Designing a minibinder against a Marinifilum breve DUF6268 protein

A site made mostly of beta strands poses a double chemical problem. Exposed backbone groups need hydrogen-bond partners in the right register, while the side chains above and below them, some oily and some charged, need compatible neighbours. Our target, the DUF6268 domain-containing protein from Marinifilum breve, presents such a site.

The target sequence is: MFSFMWKYKEKWSFNLGFPRFQIKYKVGKNTEIGTNLTMVGDNYTLSKTLYNEEKKMDNVRIMNMGGGLQLNQKLYKMINLKLSSGFTFNRRFDFLDDKDRIMKFDLDNDWFMKLGVSIGL

The starting minibinder, 67 residues long, is: EKYSFEIEVSSGVFKFDGEEYYLLIFKFELLDLDGNKKSKLILFMRKKGEPKLYYLEFTKEEKLPNN

Folding the sequences together gives this model.
């Protein structure tokens, strides 16, 4: 993975890279909008289930690509809000039992929404 | 930015064994000041045409390698 950062006319920021491509625009000193395209791969461990008591499944692996719009808003000196929404595609879930893939699901393309808050020191 | 939390919601549709399933996906992430990242993934699944709702909960923990 790599990235090349570039700014244009003080308001535009480009992150031209892989697995993340991003374009951002400063609407004001505390407000930035943008768009991005990102490849994601994650692995999670099963902790709880209500109706899957007999299946031997211990992990899920999730892979997809996603793209959309984002808003970054500085609310106060050290507090930042991040909102985004967009579309995911090339989506796949692998369910695993003791490192063996027991089920594979290809998901149709679909939307997502994300809300984040961060606090710096 | 040292401390953050994030919520993501998405949906999905997939086929398994000739049947369609609807999926609602929640992702929660919490990053603390020590660089510990704790994540939770919650899946609600329902077979098309049937009322039974399946619930699966997964977790992931990692330590970011930063100094």
């Amino acid at each position: 993975m790599f990235s090349f950062m570039w700014k244009y006319k003080e308001k535009w920021s480009f992150n031209l890279g892989f697995p993340r491509f991003q374009i951002k625009y400063k609407v004001g000193k505390n407000t930035e909008i943008g768009t991005n395209l990102t490849m994601v791969g994650d692995n999670y461990t099963l902790s709880k289930t209500l109706y899957n008591e007999e299946k031997k499944m211990d992990n899920v692996r999730i892979m997809n690509m996603g793209g959309g719009l984002q808003l970054n808003q500085k609310l106060y000196k050290m507090i930042n809000l991040k909102l985004s929404s967009g579309f995911t595609f090339n989506r796949r879930f692998d369910f695993l039992d003791d490192k063996d893939r027991i089920m594979k699901f290809d998901l149709d393309n679909d939307w997502f929404m994300k809300l984040g808050v961060s606090i710096g020191l | 930015e040292k401390y953050s939390f994030e919520i993501e919601v998405s949906s999905g549709v997939f086929k398994f064994d000739g049947e369609e399933y609807y999926l609602l996906i929640f992702k929660f992430e919490l990053l603390d000041l020590d660089g510990n990242k704790k994540s939770k993934l919650i899946l609600f699944m329902r077979k098309k045409g049937e009322p039974k709702l399946y619930y699966l909960e997964f977790t992931k923990e990692e330590k970011l390698p930063n100094n």

At the start, the binder's first strand pairs with the target strand running from Met113 to Ile119, and its fourth strand follows the target from Thr45 to Leu50. All structures and binding outcomes here come from a structure prediction model, with nothing measured. Each trial mutates the parent, meaning the best binder so far, and its mutations carry forward only if it ranks higher.

What does p.Leu56Met, in the fourth strand, do?

Result: The design ranks about level with the parent. Methionine keeps leucine's contact with target Met57 and also reaches target Phe95, while binder Glu1 gains a backbone hydrogen bond to target Leu121. These additions bring no evident advantage.

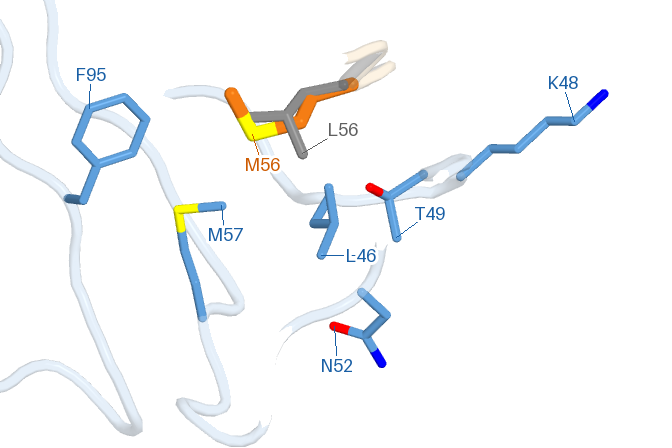
Mutation p.Leu56Met near target Met57 and Phe95, with the old side chain gray, the new one orange and target residues blue. Each close-up shows one of several predicted models, with close polar atoms joined by dashes; the discussion ignores those that don't recur across predictions.

What happens when p.Glu29Gln, in the second strand, joins p.Lys60Arg, in the fourth?

Result: Predicted binding is much the same. Binder position 29 makes no lasting contact in either form. Arginine, like lysine, forms a salt bridge with target Asp42 and rests against target Tyr44, so either positive side chain seems to serve.

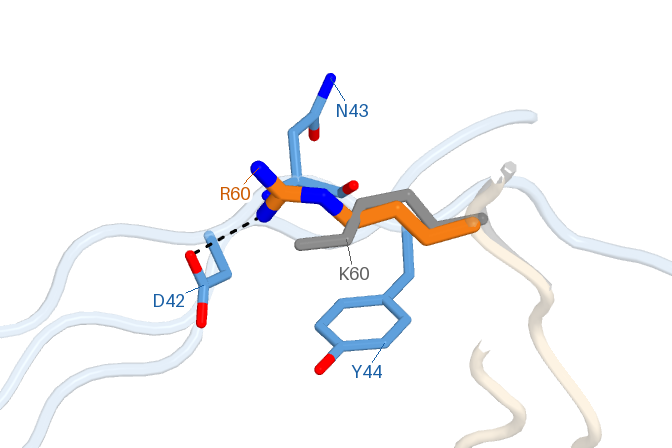
Mutation p.Lys60Arg beside target Asp42 and Tyr44.

How does p.Thr59Val, which trades a hydroxyl for a methyl, fare?

Result: It ranks alongside the parent. The backbone bond to target Thr45, which needs no hydroxyl, survives. Valine adds a contact with target Ser47, while binder Glu57 loses a hydrogen bond to that residue.

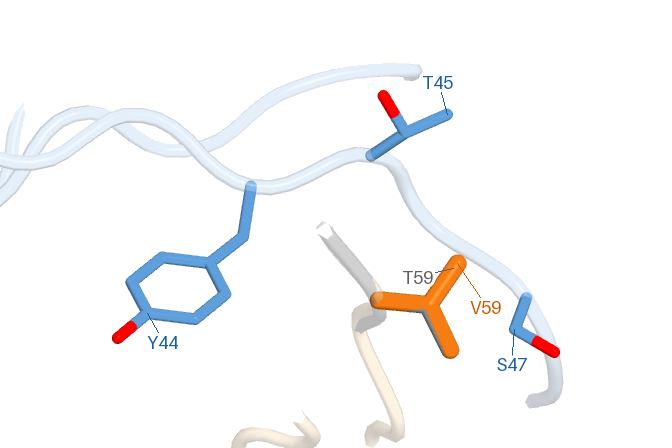
Mutation p.Thr59Val near target Thr45 and Ser47.

What would you expect from p.Ser4Asn in the first strand?

Result: The ranking hardly moves. Asparagine lies against target Ser118 as serine does. The salt bridge from binder Glu6 to target Lys114 disappears at no apparent cost.

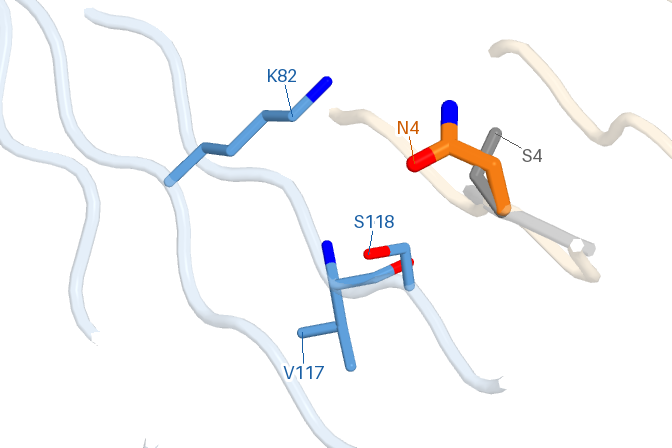
Mutation p.Ser4Asn near target Lys82 and Ser118.

What about p.Ser11Gly, in the first strand, with p.Tyr54Phe, in the fourth?

Result: The pair is predicted to bind about as tightly as the parent. Glycine keeps the backbone's hydrogen bond to target Arg91 but gives up serine's bonds to target Asp110 and Trp111. Binder Gly12 now bonds to that aspartate, perhaps compensating. Phenylalanine loses tyrosine's contact with target Tyr51.

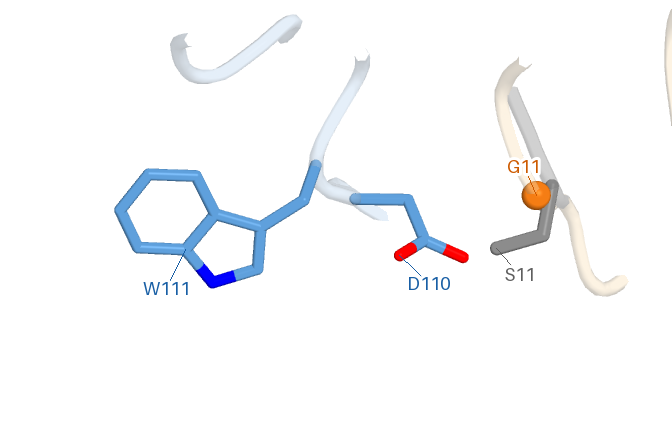
Mutation p.Ser11Gly beside target Asp110 and Trp111.

How do the loop mutation p.Leu53Phe and nearby p.Leu56Tyr fare together?

Result: They leave the rank essentially unchanged. Binder residue 53 only grazes target Tyr51 either way. The larger tyrosine reaches target Leu46 as well as Met57, but binder Leu23 and Tyr54 lose their contacts.

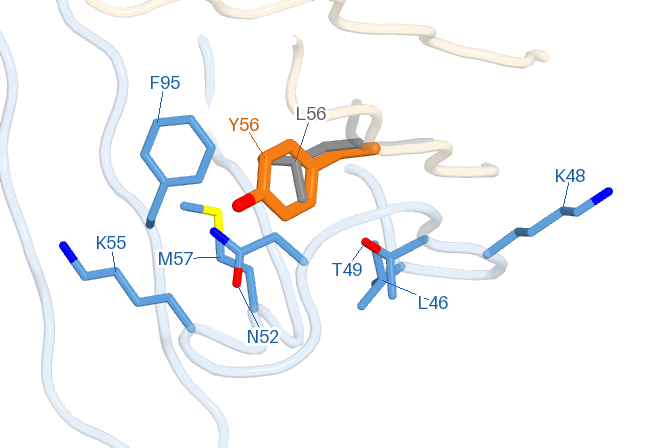
Mutation p.Leu56Tyr near target Leu46 and Met57.

What follows from p.Phe16His, a more polar ring in the first strand?

Result: The design ranks with the parent. Histidine stays against target Phe105 but leaves target Met103. Among other shifts, binder Lys27 gains a salt bridge to target Asp42, with no net benefit.

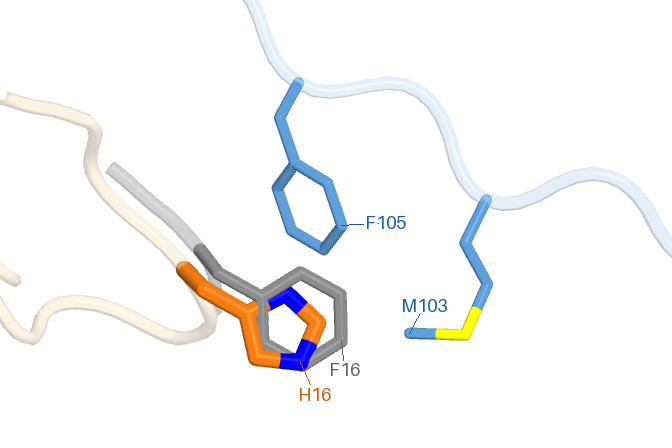
Mutation p.Phe16His beside target Met103 and Phe105.

What do p.Glu19Asp and p.Lys37Leu do, in the second and third strands?

Result: Predicted binding holds steady. Neither position engages the target consistently before or after, which may be why shortening one side chain and removing the other's charge matters little.

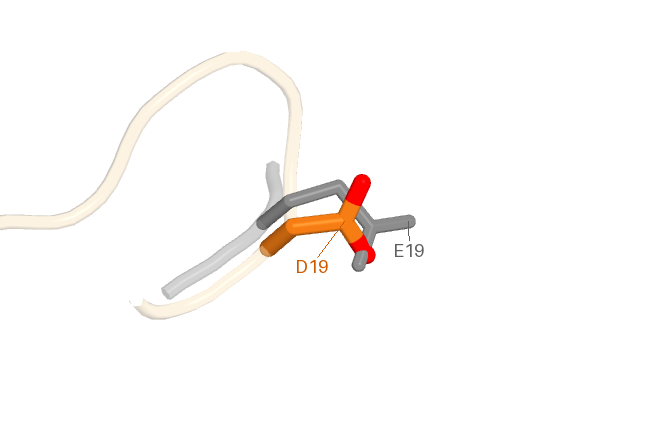
Mutation p.Glu19Asp, with no target residue close enough to draw.

Where does p.Tyr3Phe with p.Lys15Glu, both in the first strand, land?

Result: It ranks about even. Binder residue 3 keeps its backbone bond to target Ile119 without the ring hydroxyl. The charge reversal takes binder residue 15 from no stable contact to a mere brush with target Phe105.

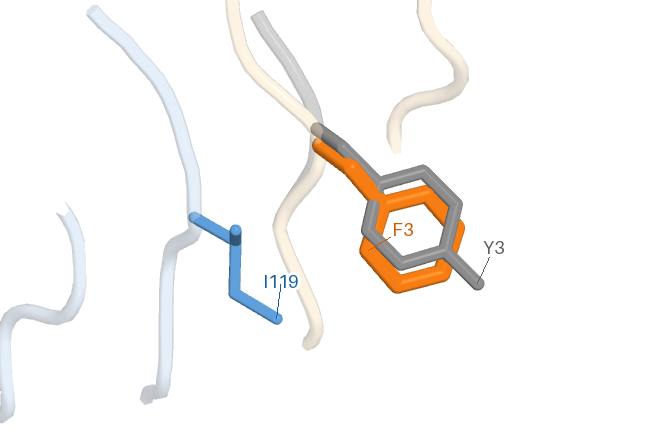
Mutation p.Tyr3Phe beside target Ile119.

What if p.Phe14Tyr adds a hydroxyl to a first-strand ring?

Result: There is no clear change in rank. Tyrosine retains target Phe105 but loses target Leu107, and binder Phe16 loses its contacts. Binder Met45 now meets target Phe105 and binder Lys15 forms a salt bridge with target Asp108, so gains may offset losses.

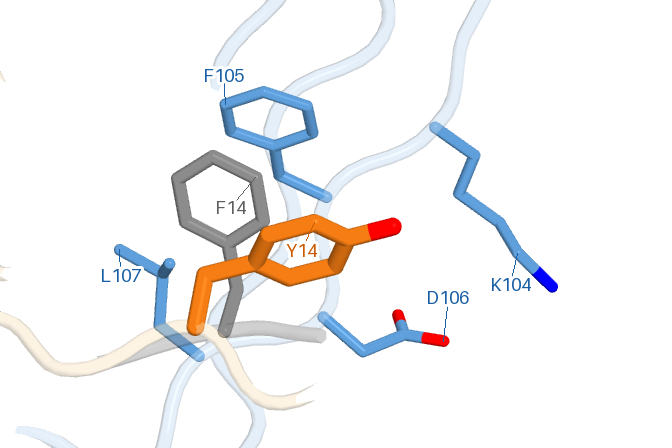
Mutation p.Phe14Tyr near target Phe105 and Leu107.

How does p.Val13Leu, in the first strand, combine with p.Lys60Arg?

Result: The design is predicted to bind much like the parent. Leucine preserves the backbone bond to target Asp108 but loses valine's snug contact with it, and binder Val9 and Ser11 lose contacts with target Trp111. Arginine again keeps the salt bridge to target Asp42.

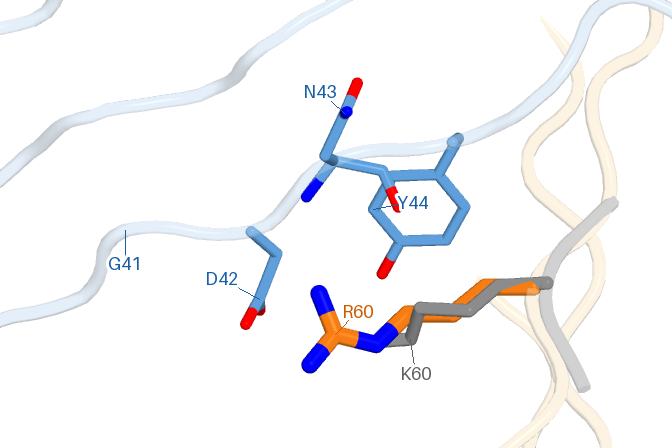
Mutation p.Lys60Arg near target Asp42, Asn43 and Tyr44.

What comes of p.Tyr54Asn, which replaces a ring with a small amide?

Result: The rank stays about where it is. Target Tyr51 loses touch with binder residues 52 and 54 and meets binder Leu56 instead. The contact between the two rings appears dispensable.

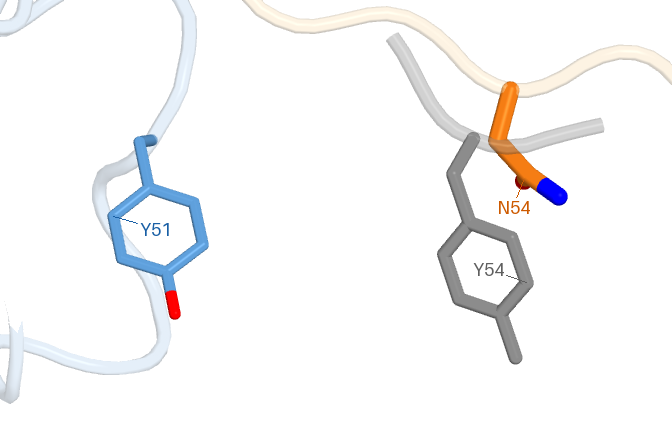
Mutation p.Tyr54Asn beside target Tyr51.

And p.Tyr3Met, in the first strand?

Result: It roughly ties with the parent. The backbone bond to target Ile119 persists without a ring, as suits a main-chain interaction. Binder Glu1 again bonds to target Leu121 without lifting the rank.

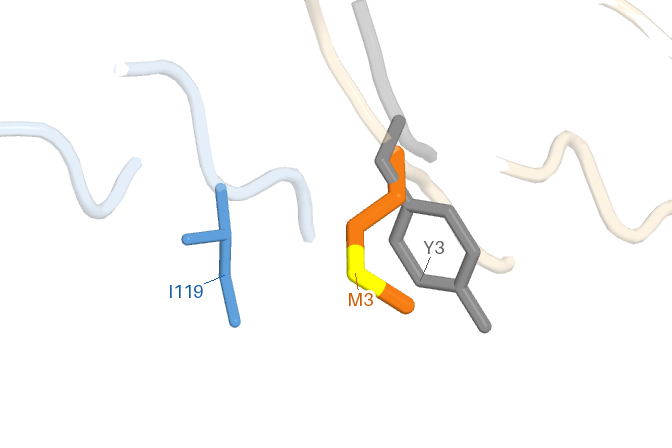
Mutation p.Tyr3Met beside target Ile119.

What does p.Phe58Met do in the fourth strand?

Result: The design ranks higher and becomes the parent. Methionine keeps phenylalanine's contacts with target Tyr44, Leu46 and Val60 while giving up target Thr45, Met57 and Phe95. Elsewhere, binder Ser11 gains a backbone bond to target Trp111 and binder Leu56 settles against target Leu50, although some contacts vanish, including binder Leu41 with target Ile62. A flexible, nonpolar chain may fit this hydrophobic patch more comfortably than a rigid ring, even while touching less of it.

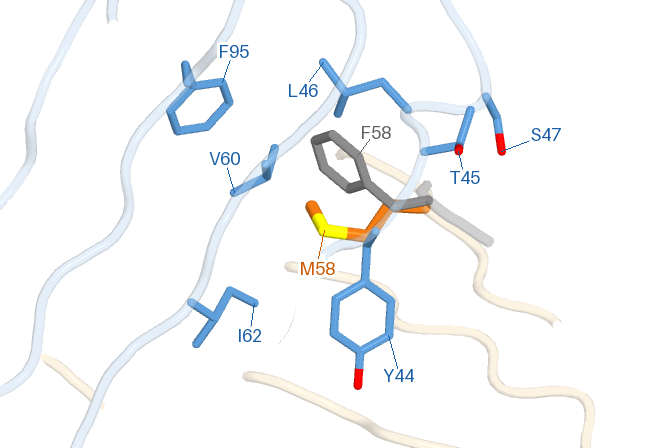
Mutation p.Phe58Met among target Tyr44, Leu46 and Val60.

What happens with p.Leu23Ala, in the second strand, plus p.Met58Phe?

Result: This design is predicted to bind more weakly, so the parent keeps Leu23 and Met58. The short alanine loses leucine's contact with target Leu107. Phenylalanine regains its broad footprint, but backbone bonds from binder Ser11 to target Trp111 and from binder Val13 to target Asp108 disappear. The previous trial suggests that the ring bears some of the blame, while alanine's share cannot be separated.

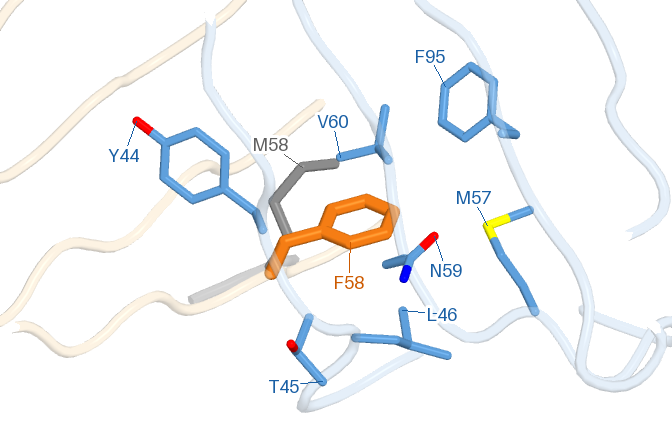
Mutation p.Met58Phe among target Tyr44, Leu46, Val60 and Phe95.

How does p.Glu6Gln, which removes a first-strand charge, fare?

Result: It ranks level with the parent. Glutamine still lies against target Lys114 and Gly116 but cannot form the salt bridge to that lysine. As with p.Ser4Asn, this bridge seems to contribute little.

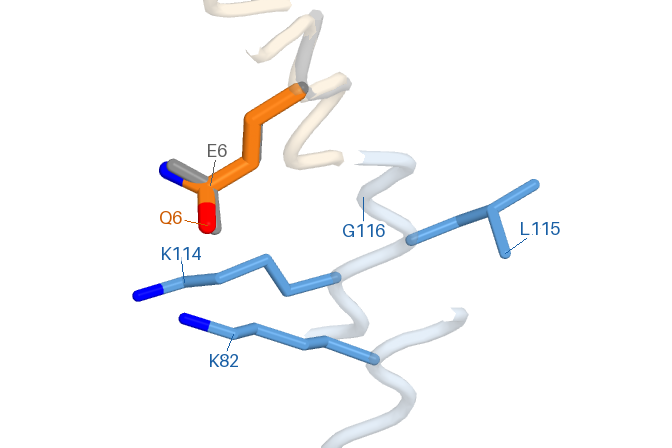
Mutation p.Glu6Gln near target Lys114 and Gly116.

What does p.Phe16His do now that the parent carries Met58?

Result: Predicted binding is again about the same. Histidine keeps target Phe105 and loses target Met103, and binder Ile25 parts from target Phe93. Either ring appears acceptable in both backgrounds.

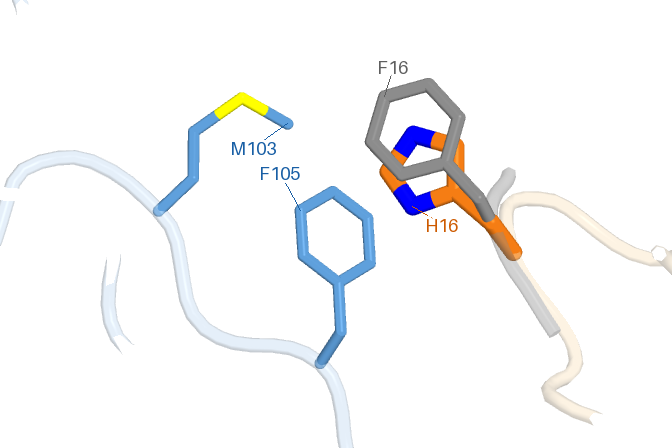
Mutation p.Phe16His near target Met103 and Phe105.

What would you predict for p.Phe5Tyr in the first strand?

Result: The ranking is scarcely altered. The backbone bond to target Val117 remains, and the hydroxyl finds no lasting partner on the target. Binder Lys2 picks up a contact with target Ser118.

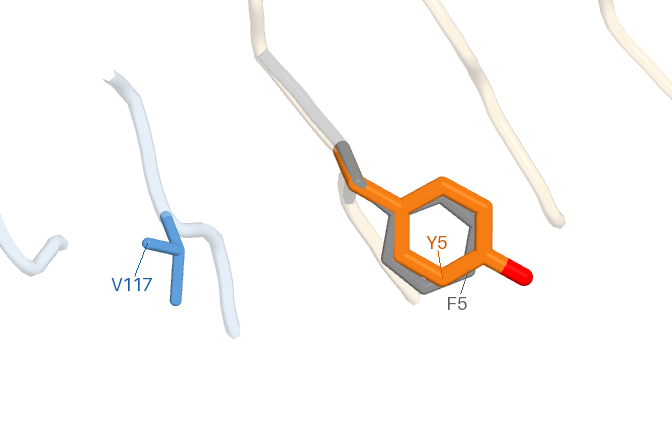
Mutation p.Phe5Tyr beside target Val117.

What about p.Glu1Ser, at the amino terminus, with p.Ser11Pro, in the first strand?

Result: The design is predicted to bind more tightly, and both mutations carry forward. Where glutamate only skims the target's end, binder Ser1 makes a backbone bond to target Leu121. Proline keeps the backbone's bond to target Arg91 and nestles against target Asp110 and Trp111 in place of serine's hydrogen bonds. Binder Ser10 now bonds to target Arg91 and the backbone of target Trp111. Proline's ring restricts the backbone and may hold this stretch in a suitable shape, but neither mutation is tested alone, so the credit belongs to the pair.

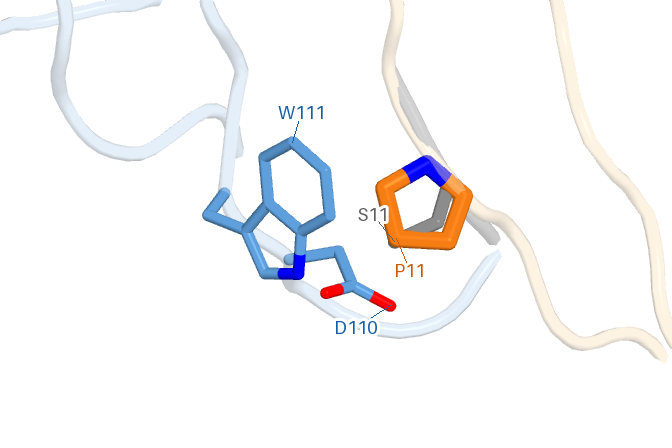
Mutation p.Ser11Pro beside target Asp110 and Trp111.

The best design overall carries p.Glu1Ser, p.Ser11Pro and p.Phe58Met. It ranks far higher than the start, and its interface is predicted with confidence.

Its sequence is: SKYSFEIEVSPGVFKFDGEEYYLLIFKFELLDLDGNKKSKLILFMRKKGEPKLYYLEMTKEEKLPNN

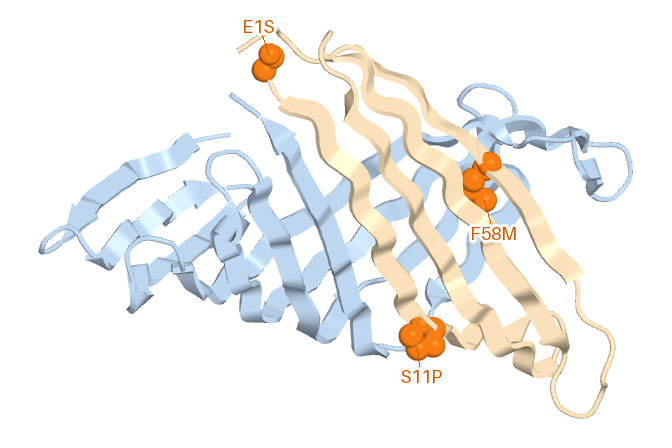
The final complex, with the target pale blue, the binder pale orange and side chains that differ from the start as orange spheres.

What, then, does this target want? The predictions favor a binder that pairs backbone with backbone along two stretches. Binder residues 1, 3, 5, 7 and 9 follow the target from Leu121 back to Met113, while binder residues 57 and 59 meet target Ser47 and Thr45. The side chains at binder positions 3, 5 and 59 tolerate the substitutions tried.

The clearest side-chain preference is for flexible methionine at binder position 58, against target Tyr44, Leu46 and Val60. Serine at binder position 1 and proline at 11 are favored together. The best model also sets nonpolar binder residues 14, 16, 23, 25 and 43 over target Phe93, Met103, Phe105 and Leu107, and a positive charge at binder position 60 beside target Asp42.

The predictions argue against restoring the ring at binder position 58, including in combination with alanine at 23. They also give no reason to enlarge a side chain merely to add contacts. What they appear to reward is a nonpolar fit that leaves the strands well paired.